The target was a TrmH family RNA methyltransferase from a Clostridiales bacterium.

Target sequence: MPKLESYDKKLDYSYCLGIFPCHALLDAKPEMAMRLLLHPAGIGNEGVEKLRARCAALGIREEMAERVLKRESKKDNCFTAIVFKKYDCTLDPQAAHAVFCQISDGGNLGTATRAAVGFGYKNFAVIRPCVDVFDPHVLRASMGAFFRLNTHVFNSFDEYLSLFPDREMYPFMLDGAIDLNDAAKTANKTHTLIFGNEASGLPSVFQTYGQSVKIPQSDEIDSLNLAVAASIAMYTFQNISR

Starting minibinder sequence: MTQEELENLDDEEFDAYIGESLAQFGREMRKNGESSEVAIGILRAFAEIDPSLRPFLEDFLSE

Computed backbone of the complex, before any changes:
Amino acid sequence: MPKLESYDKKLDYSYCLGIFPCHALLDAKPEMAMRLLLHPAGIGNEGVEKLRARCAALGIREEMAERVLKRESKKDNCFTAIVFKKYDCTLDPQAAHAVFCQISDGGNLGTATRAAVGFGYKNFAVIRPCVDVFDPHVLRASMGAFFRLNTHVFNSFDEYLSLFPDREMYPFMLDGAIDLNDAAKTANKTHTLIFGNEASGLPSVFQTYGQSVKIPQSDEIDSLNLAVAASIAMYTFQNISR
Amino acid sequence: MTQEELENLDDEEFDAYIGESLAQFGREMRKNGESSEVAIGILRAFAEIDPSLRPFLEDFLSE
């Protein structure tokens, strides 16, 4: 059997760590699952035993891999993982898109994927340079929501734009031209929400791609965290009374 | 919280930070005479995916 390597972005596989994310992987992408990894201390746990039974029914082999689990989780409390083959998706041109440019924090990306699932933004684009979307810790932070998305990583926003021209683009910027509620009231079904880097936001050229939207703010002086602001935007675009 | 401080949070601390940030946003909307339905809607959606966030929703509703 081939040795399982320490995760590196160049591998053609990744590790889905933890019971909840593993079930989400099997719900969404069972054909990508290659191997179930188990920690001896997890045997007999109800959640682990359910996962074992599910993998067995799918023909997914299991093995004891305490050292791999310790290595990949960097914690003693991860009792299970699924090794899975990385995949690529094509975004649906007839649906709304959420685009994250230069998102650098795995927690922010994980939270953004949860919001995208929760608010119906299945088509999820990430623009390089960015955190590795298949990093095991990003996947764990998403609680497996990532696997429900139709995700594509683009080399640049120009690449995205060349494939999806003529969409209503809504770049979110501190100095945006329109208020969130006003933008949401007019948005069509094939709009694109665009969010920038946690620290620097979007470059000013993004004002030329569409209708720039003011990033949601609190009365506090500091701007909202990227994932929180994106969550508010996605919810509002899908739920505002028109 | 600074980006550096945020990057040092473990998964549970990060989720708590997100839940508190949403609850605070909702309190400020309520204080300004606006509906807090956005904050409630977001917290509910997150609690469906991650039950550890449900206490933040429950605390916000109880206020």
């Amino acid at each position: 059997m081939p040795k399982l390597e320490s995760y590196d972005k160049k591998l053609d596989y990744s590790y889905c760590l933890g019971i909840f994310p593993c079930h989400a992987l099997l719900d969404a992408k069972p054909e990508m699952a290659m191997r179930l990894l188990l920690h001896p201390a997890g045997i007999g746990n109800e959640g682990v035993e359910k996962l074992r039974a599910r993998c067995a029914a799918l023909g997914i082999r299991e093995e004891m891999a305490e050292r791999v689990l310790k290595r990949e989780s960097k914690k003693d409390n991860c009792f299970t993982a699924i090794v899975f083959k990385k995949y690529d998706c094509t975004l649906d041109p007839q649906a709304a898109h959420a685009v994250f440019c230069q998102i650098s924090d795995g927690g922010n990306l994980g939270t953004a994927t949860r919001a995208a699932v929760g608010f119906g933004y299945k088509n999820f684009a990430v623009i390089r340079p960015c955190v590795d979307v298949f990093d095991p810790h990003v996947l764990r932070a998403s609680m497996g929501a990532f696997f429900r998305l139709n995700t594509h990583v683009f080399n640049s926003f120009d690449e995205y734009l060349s494939l999806f021209p003529d969409r209503e683009m809504y770049p979110f910027m501190l100095d945006g031209a329109i208020d969130l509620n006003d933008a949401a009231k007019t948005a069509n079904k094939t709009h694109t929400l665009i969010f920038g880097n946690e620290a620097s936001g979007l470059p000013s050229v993004f004002q030329t791609y569409g209708q720039s939207v003011k990033i949601p703010q609190s009365d506090e002086i500091d701007s909202l965290n990227l994932a929180v602001a994106a969550s508010i935007a996605m919810y509002t675009f899908q739920n505002i009374s028109r | 919280m600074t980006q550096e401080e945020l990057e040092n949070l473990d998964d549970e601390e990060f989720d708590a930070y997100i839940g508190e940030s949403l609850a605070q946003f909702g309190r400020e909307m309520r204080k300004n005479g606006e509906s807090s339905e956005v904050a409630i809607g977001i917290l509910r959606a997150f609690a469906e995916i991650d039950p550890s966030l449900r206490p933040f929703l429950e605390d916000f509703l109880s206020e």

However plausible they seem, all structures and binding effects described here were computed, not measured.

Binding with F14L+D15I+Y17F was predicted to worsen sharply relative to the starting design. On the binder's second helix, Phe14 had rested against the target's Gly107 and Asn108, Asp15 had formed a salt bridge with Arg114, and Tyr17 had met Asn225. The candidate could not be placed reliably. Isoleucine cannot pair with arginine's charge, a plausible cost, but the effects of the three edits were inseparable.

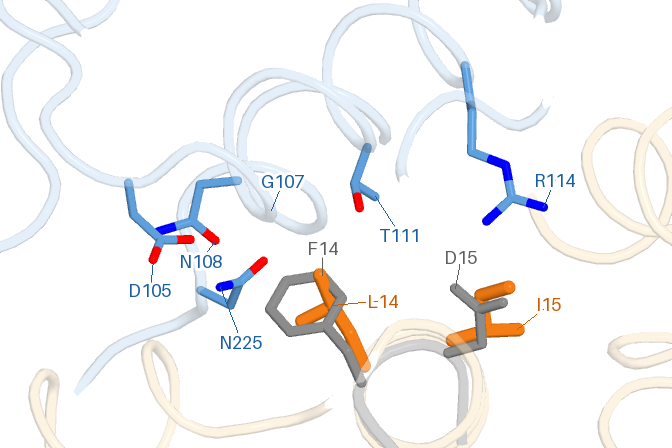
F14L and D15I near the target's Gly107, Asn108 and Arg114, with old side chains gray, new ones orange and target residues blue. Only one of the repeated predictions is pictured each time, with dashes for its possible hydrogen bonds; the description keeps to bonds found in a majority of the models.

Predicted affinity following I49Y, with the running best as reference, was about the same. Ile49, on the binder's third helix, had touched the target's Arg114 and Val117. The tyrosine kept Arg114 but exchanged Val117 for Met143 and Ala145, apparently an even trade, and the starting design remained the running best.

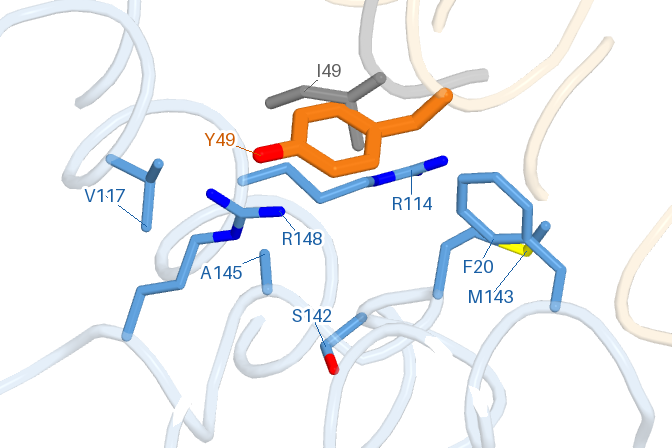
I49Y with the target's Arg114, Val117, Met143 and Ala145.

Here L6S+F14K lowered predicted binding greatly. Leu6, on the binder's first helix, had only grazed the target's Asn108 and Asn225, while Phe14 had covered Gly107 and Asn108. No dependable pose emerged. Replacing a flat ring with a flexible, charged lysine may have hurt, though serine could also have loosened the binder's own fold.

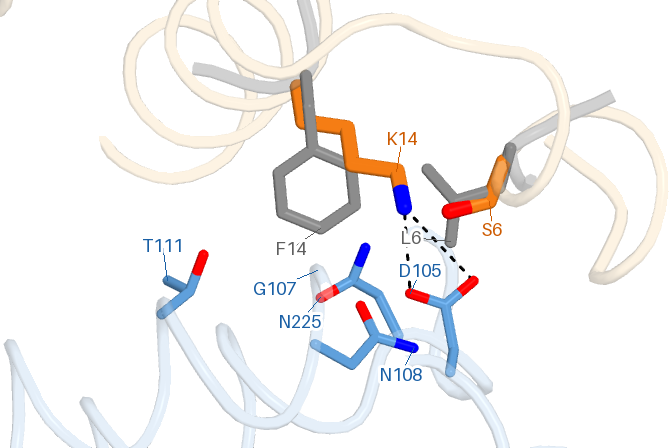
F14K and L6S near the target's Gly107, Asn108 and Asn225.

Binding with E37P was expected to be far worse. The binder's Glu37 had made only glancing contact with the target's Tyr235, too little to explain why the modelled complex became uncertain. Proline lacks an amide hydrogen and restricts the backbone, so it may have disturbed the start of the third helix.

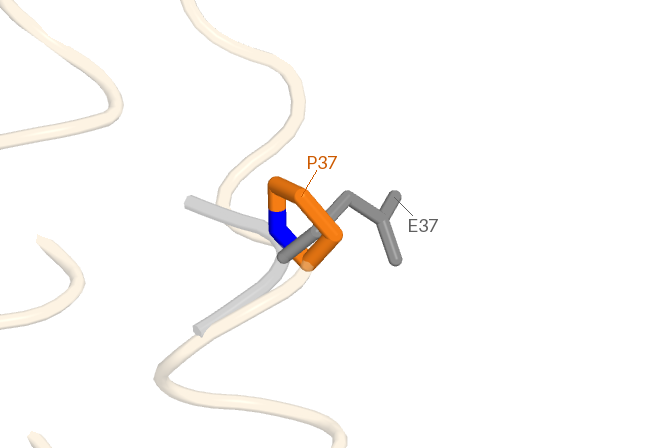
E37P on the binder, with no target residue close enough to be drawn.

Computed affinity following E28D+I42A decreased relative to the running best. The shorter Asp28, on the binder's second helix, still touched the target's Ser218 but lost the hydrogen bond to it. On the third helix, Ile42 had nestled among the target's Phe119, Ser231, Ile232 and Tyr235, whereas alanine just brushed Phe119 and Tyr235. Either loss could have mattered, and a new contact between the binder's Ser21 and the target's Val228 evidently did not compensate.

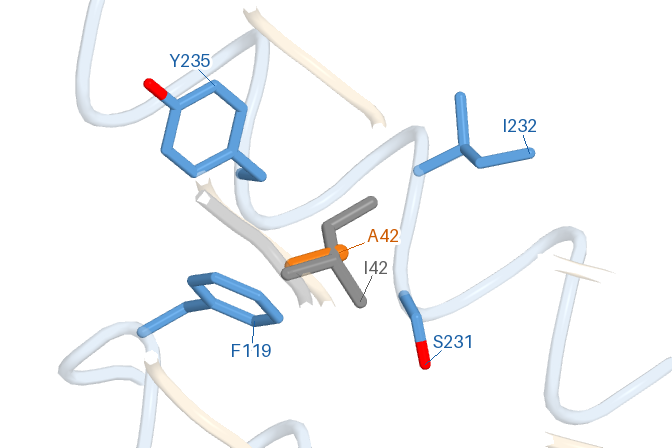
I42A with the target's Phe119, Ser231, Ile232 and Tyr235.

Here F14H+I42A+A45V reduced predicted binding. The binder's His14 stayed against the target's Gly107 and hydrogen-bonded to Asn108, and Val45 added the target's Gly118 to the Phe119 contact that alanine had made. Ala42 again left only faint contacts. Thinner packing there may have outweighed the additions in this setting, but no single edit could be blamed.

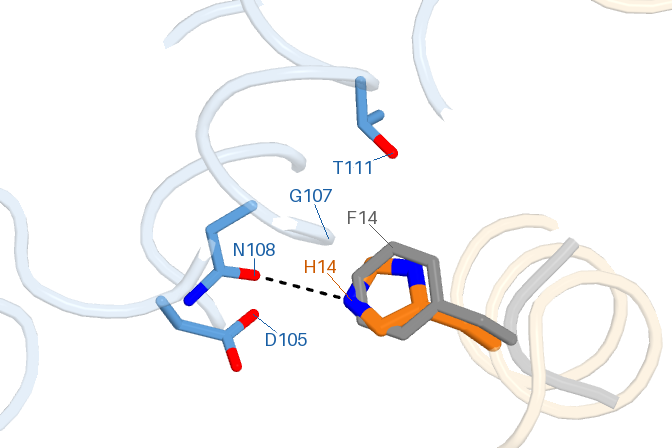
F14H with the target's Asp105, Gly107, Asn108 and Thr111.

Binding with F46Q+I49Y was predicted to improve, making this candidate the running best. Phe46, on the binder's third helix, had lain against the target's Thr111, Arg114 and Ala115. Glutamine instead hydrogen-bonded to the Thr111 backbone and to Arg114, satisfying polar groups that a phenyl ring could only cover. The binder's Tyr49 now spread across the target's Phe20, Arg114, Val117 and Met143 to Ala145, and hydrogen-bonded to Arg148, although the binder's Asp50 lost its salt bridge with Arg114. Since I49Y alone had made little difference, the gain seemed to need Gln46, by itself or together with the tyrosine.

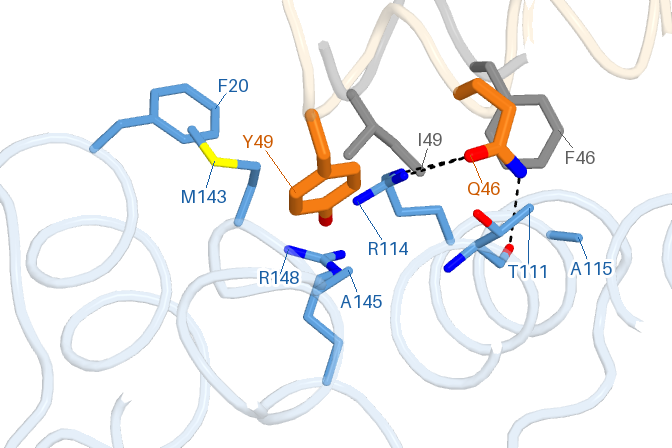
I49Y and F46Q with the target's Phe20, Thr111, Arg114, Met143 and Arg148.

Against that running best, modelled affinity following D15Y+I42W fell steeply. The edits removed the salt bridge from the binder's Asp15 to the target's Arg114 and introduced a large indole where Ile42 had met the target's Phe119, Ser231 and Ile232. With no trustworthy pose, lost charge pairing and crowding were both possible explanations.

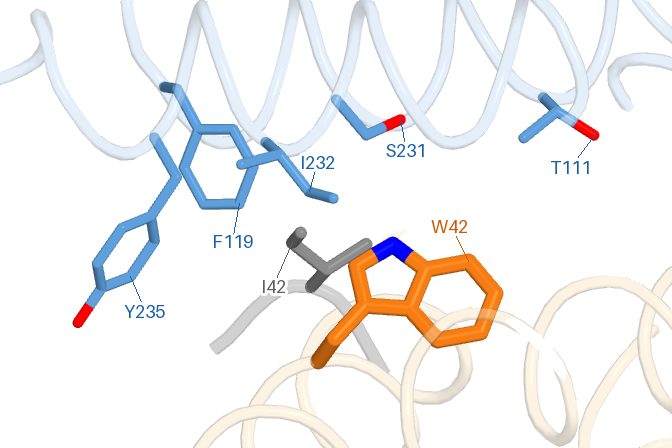
I42W laid onto the earlier design's pose, beside the target's Phe119, Ser231 and Ile232.

Here A45V raised predicted binding and was carried forward. The binder's Ala45 had reached only the target's Phe119, while valine also met Gly118. Glycine leaves room on a helix surface, which a small branched side chain probably filled well. The gain came even though the binder's Tyr49 lost contact with the target's Arg148, suggesting that this hydrogen bond was dispensable.

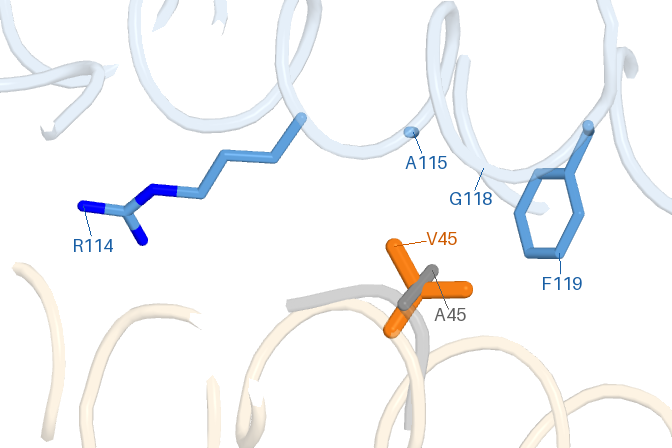
A45V with the target's Gly118 and Phe119.

Binding with F14H+F25W was computed to improve, and both edits joined the running best. The binder's His14 preserved phenylalanine's contacts with the target's Gly107 and Asn108 while adding hydrogen bonds to Asp105 and Asn108. Further along the second helix, Trp25 kept the contacts with the target's Leu224 and Ile232 and hydrogen-bonded to the Pro216 backbone. Each edit thus retained a ring while adding polar bonding, though their shares of the gain were unknown. Nearby, the binder's Met29 met the target's Pro216, and Glu28 gained contact with the target's Ile221 while leaving the like-charged Asp219.

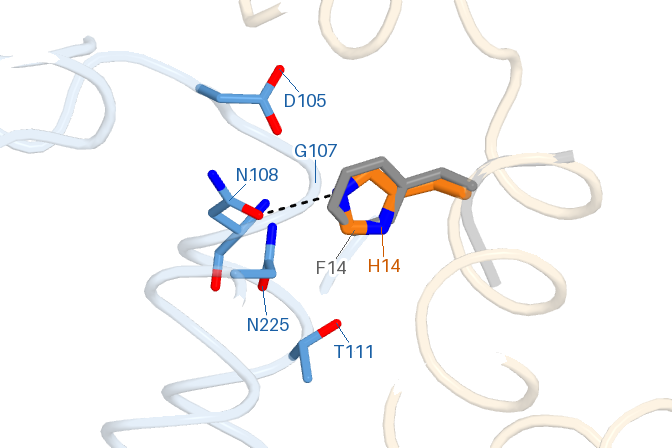
F14H with the target's Asp105, Gly107 and Asn108.

Predicted affinity following Q3L+I42Y declined from that of the running best. Leu3, on the binder's first helix, touched the target's Glu198 as glutamine had, but offered the carboxylate no polar partner. Tyr42 kept the target's Ser231 and reached Thr111, giving up Phe119 and Ile232. The binder's Ile18 also shifted from the target's Thr111 and Val228 to Asn225 and Ala227, and Asp11 lost a salt bridge with the target's Arg140. The bulky ring may have displaced neighbouring contacts, although it was not tested alone.

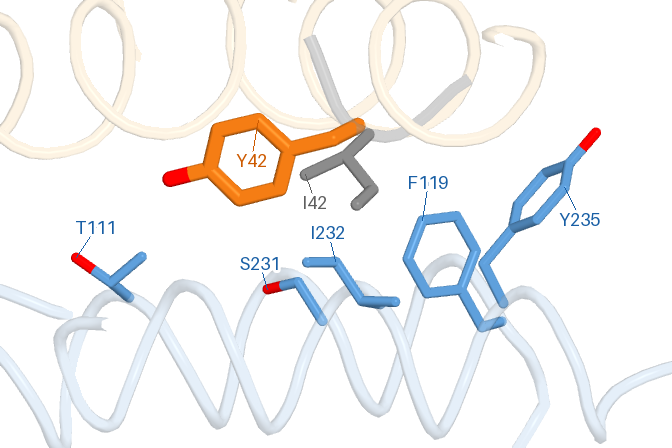
I42Y with the target's Thr111, Phe119, Ser231 and Ile232.

Here E37D+V38A+I42A strengthened predicted binding and became the running best. All three edits shortened side chains on the binder's third helix. Asp37 rested against the target's Tyr235 without glutamate's hydrogen bond, Ala38 retained valine's contacts with Ile232 and Tyr235, and Ala42 only skimmed Phe119 and Ser231. These contacts did not explain the gain, though a flatter face might have seated more easily. I42A had appeared in two losing candidates, so its effect either depended on its surroundings or was masked by accompanying edits.

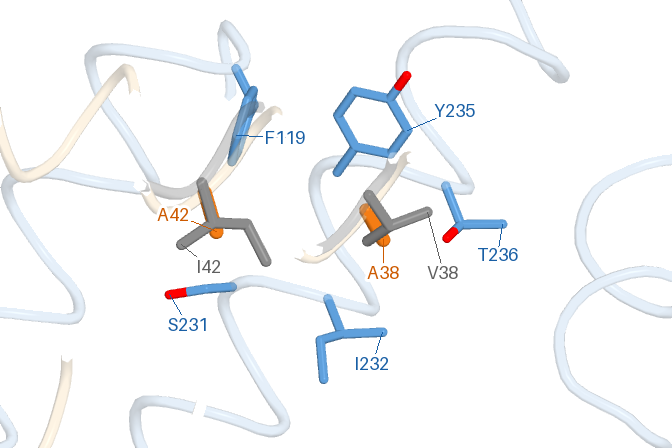
V38A and I42A with the target's Phe119, Ser231, Ile232 and Tyr235.

Binding with A42D was predicted to weaken. The binder's Asp42 made fuller contact with the target's Phe119 and Ser231 than alanine had, but put a charge in a largely nonpolar patch with no salt bridge to offset it. Stripping water from that carboxylate probably cost more than the contact returned. The binder's Glu28 also lost touch with the target's Ile221.

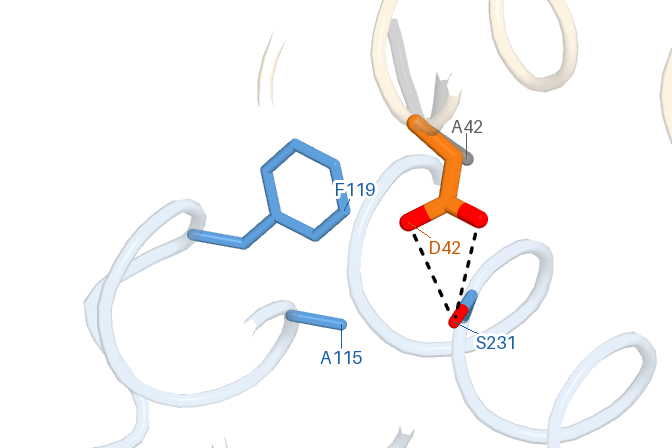
A42D with the target's Ala115, Phe119 and Ser231.

Expected affinity following D15W+M29L+V45W dropped far below that of the running best. The binder's Asp15 had paired with the target's Arg114, Met29 had touched Pro216, and Val45 had fitted against Gly118 and Phe119. The candidate had no reliable placement. Tryptophan may have overfilled the space that suited valine, and the Asp15 salt bridge was again removed, but neither explanation was isolated.

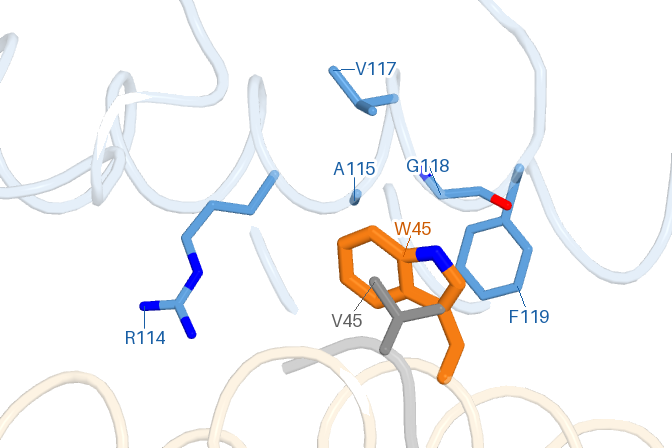
V45W with the target's Arg114, Gly118 and Phe119.

Here E7L+A42L lowered computed binding substantially. Glu7, on the binder's first helix, had lain at the fringe of the target's Ser104 and Asp105, and leucine now pressed against Asp105. The binder's Leu42 engaged the target's Phe119, Ser231 and Ile232, much as isoleucine once had, while Trp25 lost the target's Ile215. Covering a carboxylate with hydrocarbon, or restoring bulk to the flattened helix face, may have hurt, but the contacts hardly accounted for so large a drop.

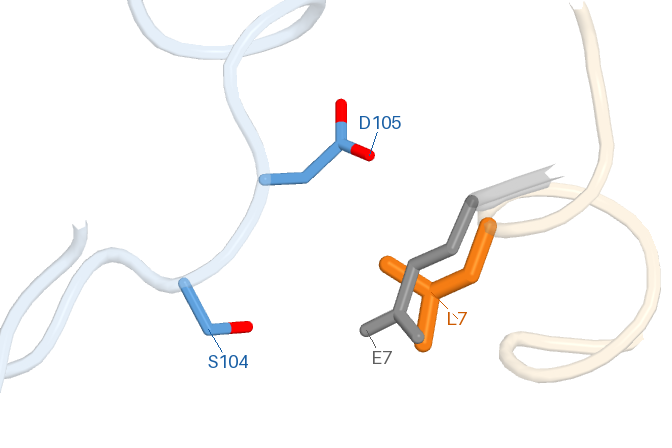
E7L with the target's Ser104 and Asp105.

The best design overall carried F14H+F25W+E37D+V38A+I42A+A45V+F46Q+I49Y. It was predicted to bind far better than the starting design, and its interface was modelled with confidence.

Final minibinder sequence: MTQEELENLDDEEHDAYIGESLAQWGREMRKNGESSDAAIGALRVQAEYDPSLRPFLEDFLSE

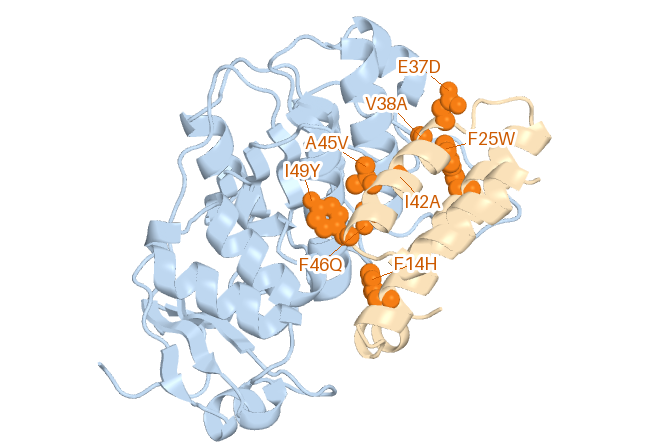
The whole final complex, with the target pale blue, the binder pale orange and side chains that differ from the start as orange spheres.

The predictions favored an interface carried by the binder's second and third helices. On the second, they favored rings able to hydrogen-bond: His14 at the target's Gly107 and Asn108, and Trp25 at Leu224, Ile232 and the Pro216 backbone. The binder's Asp15 paired with the target's Arg114, and every candidate that replaced it fared far worse, though always with other edits. The binder's unedited Tyr17 met the target's Asn225, Ile18 and Leu22 gave nonpolar cover to Val228, and Lys31 formed a salt bridge with Glu220.

On the third helix, the predictions favored short side chains at binder positions 37, 38 and 42, taken together, facing the target's Phe119, Ile232 and Tyr235. They also favored valine at 45 over the target's Gly118, and glutamine at 46 bonding to Thr111 and Arg114, accompanied by tyrosine at 49 near Met143. They disfavored proline at 37 and a negative charge at 42. Less certainly, because the edits came in combinations, they disfavored leucine or lysine at 14, added bulk at 42, tryptophan at 45, and leucine at 3 or 7 beside the target's acidic residues.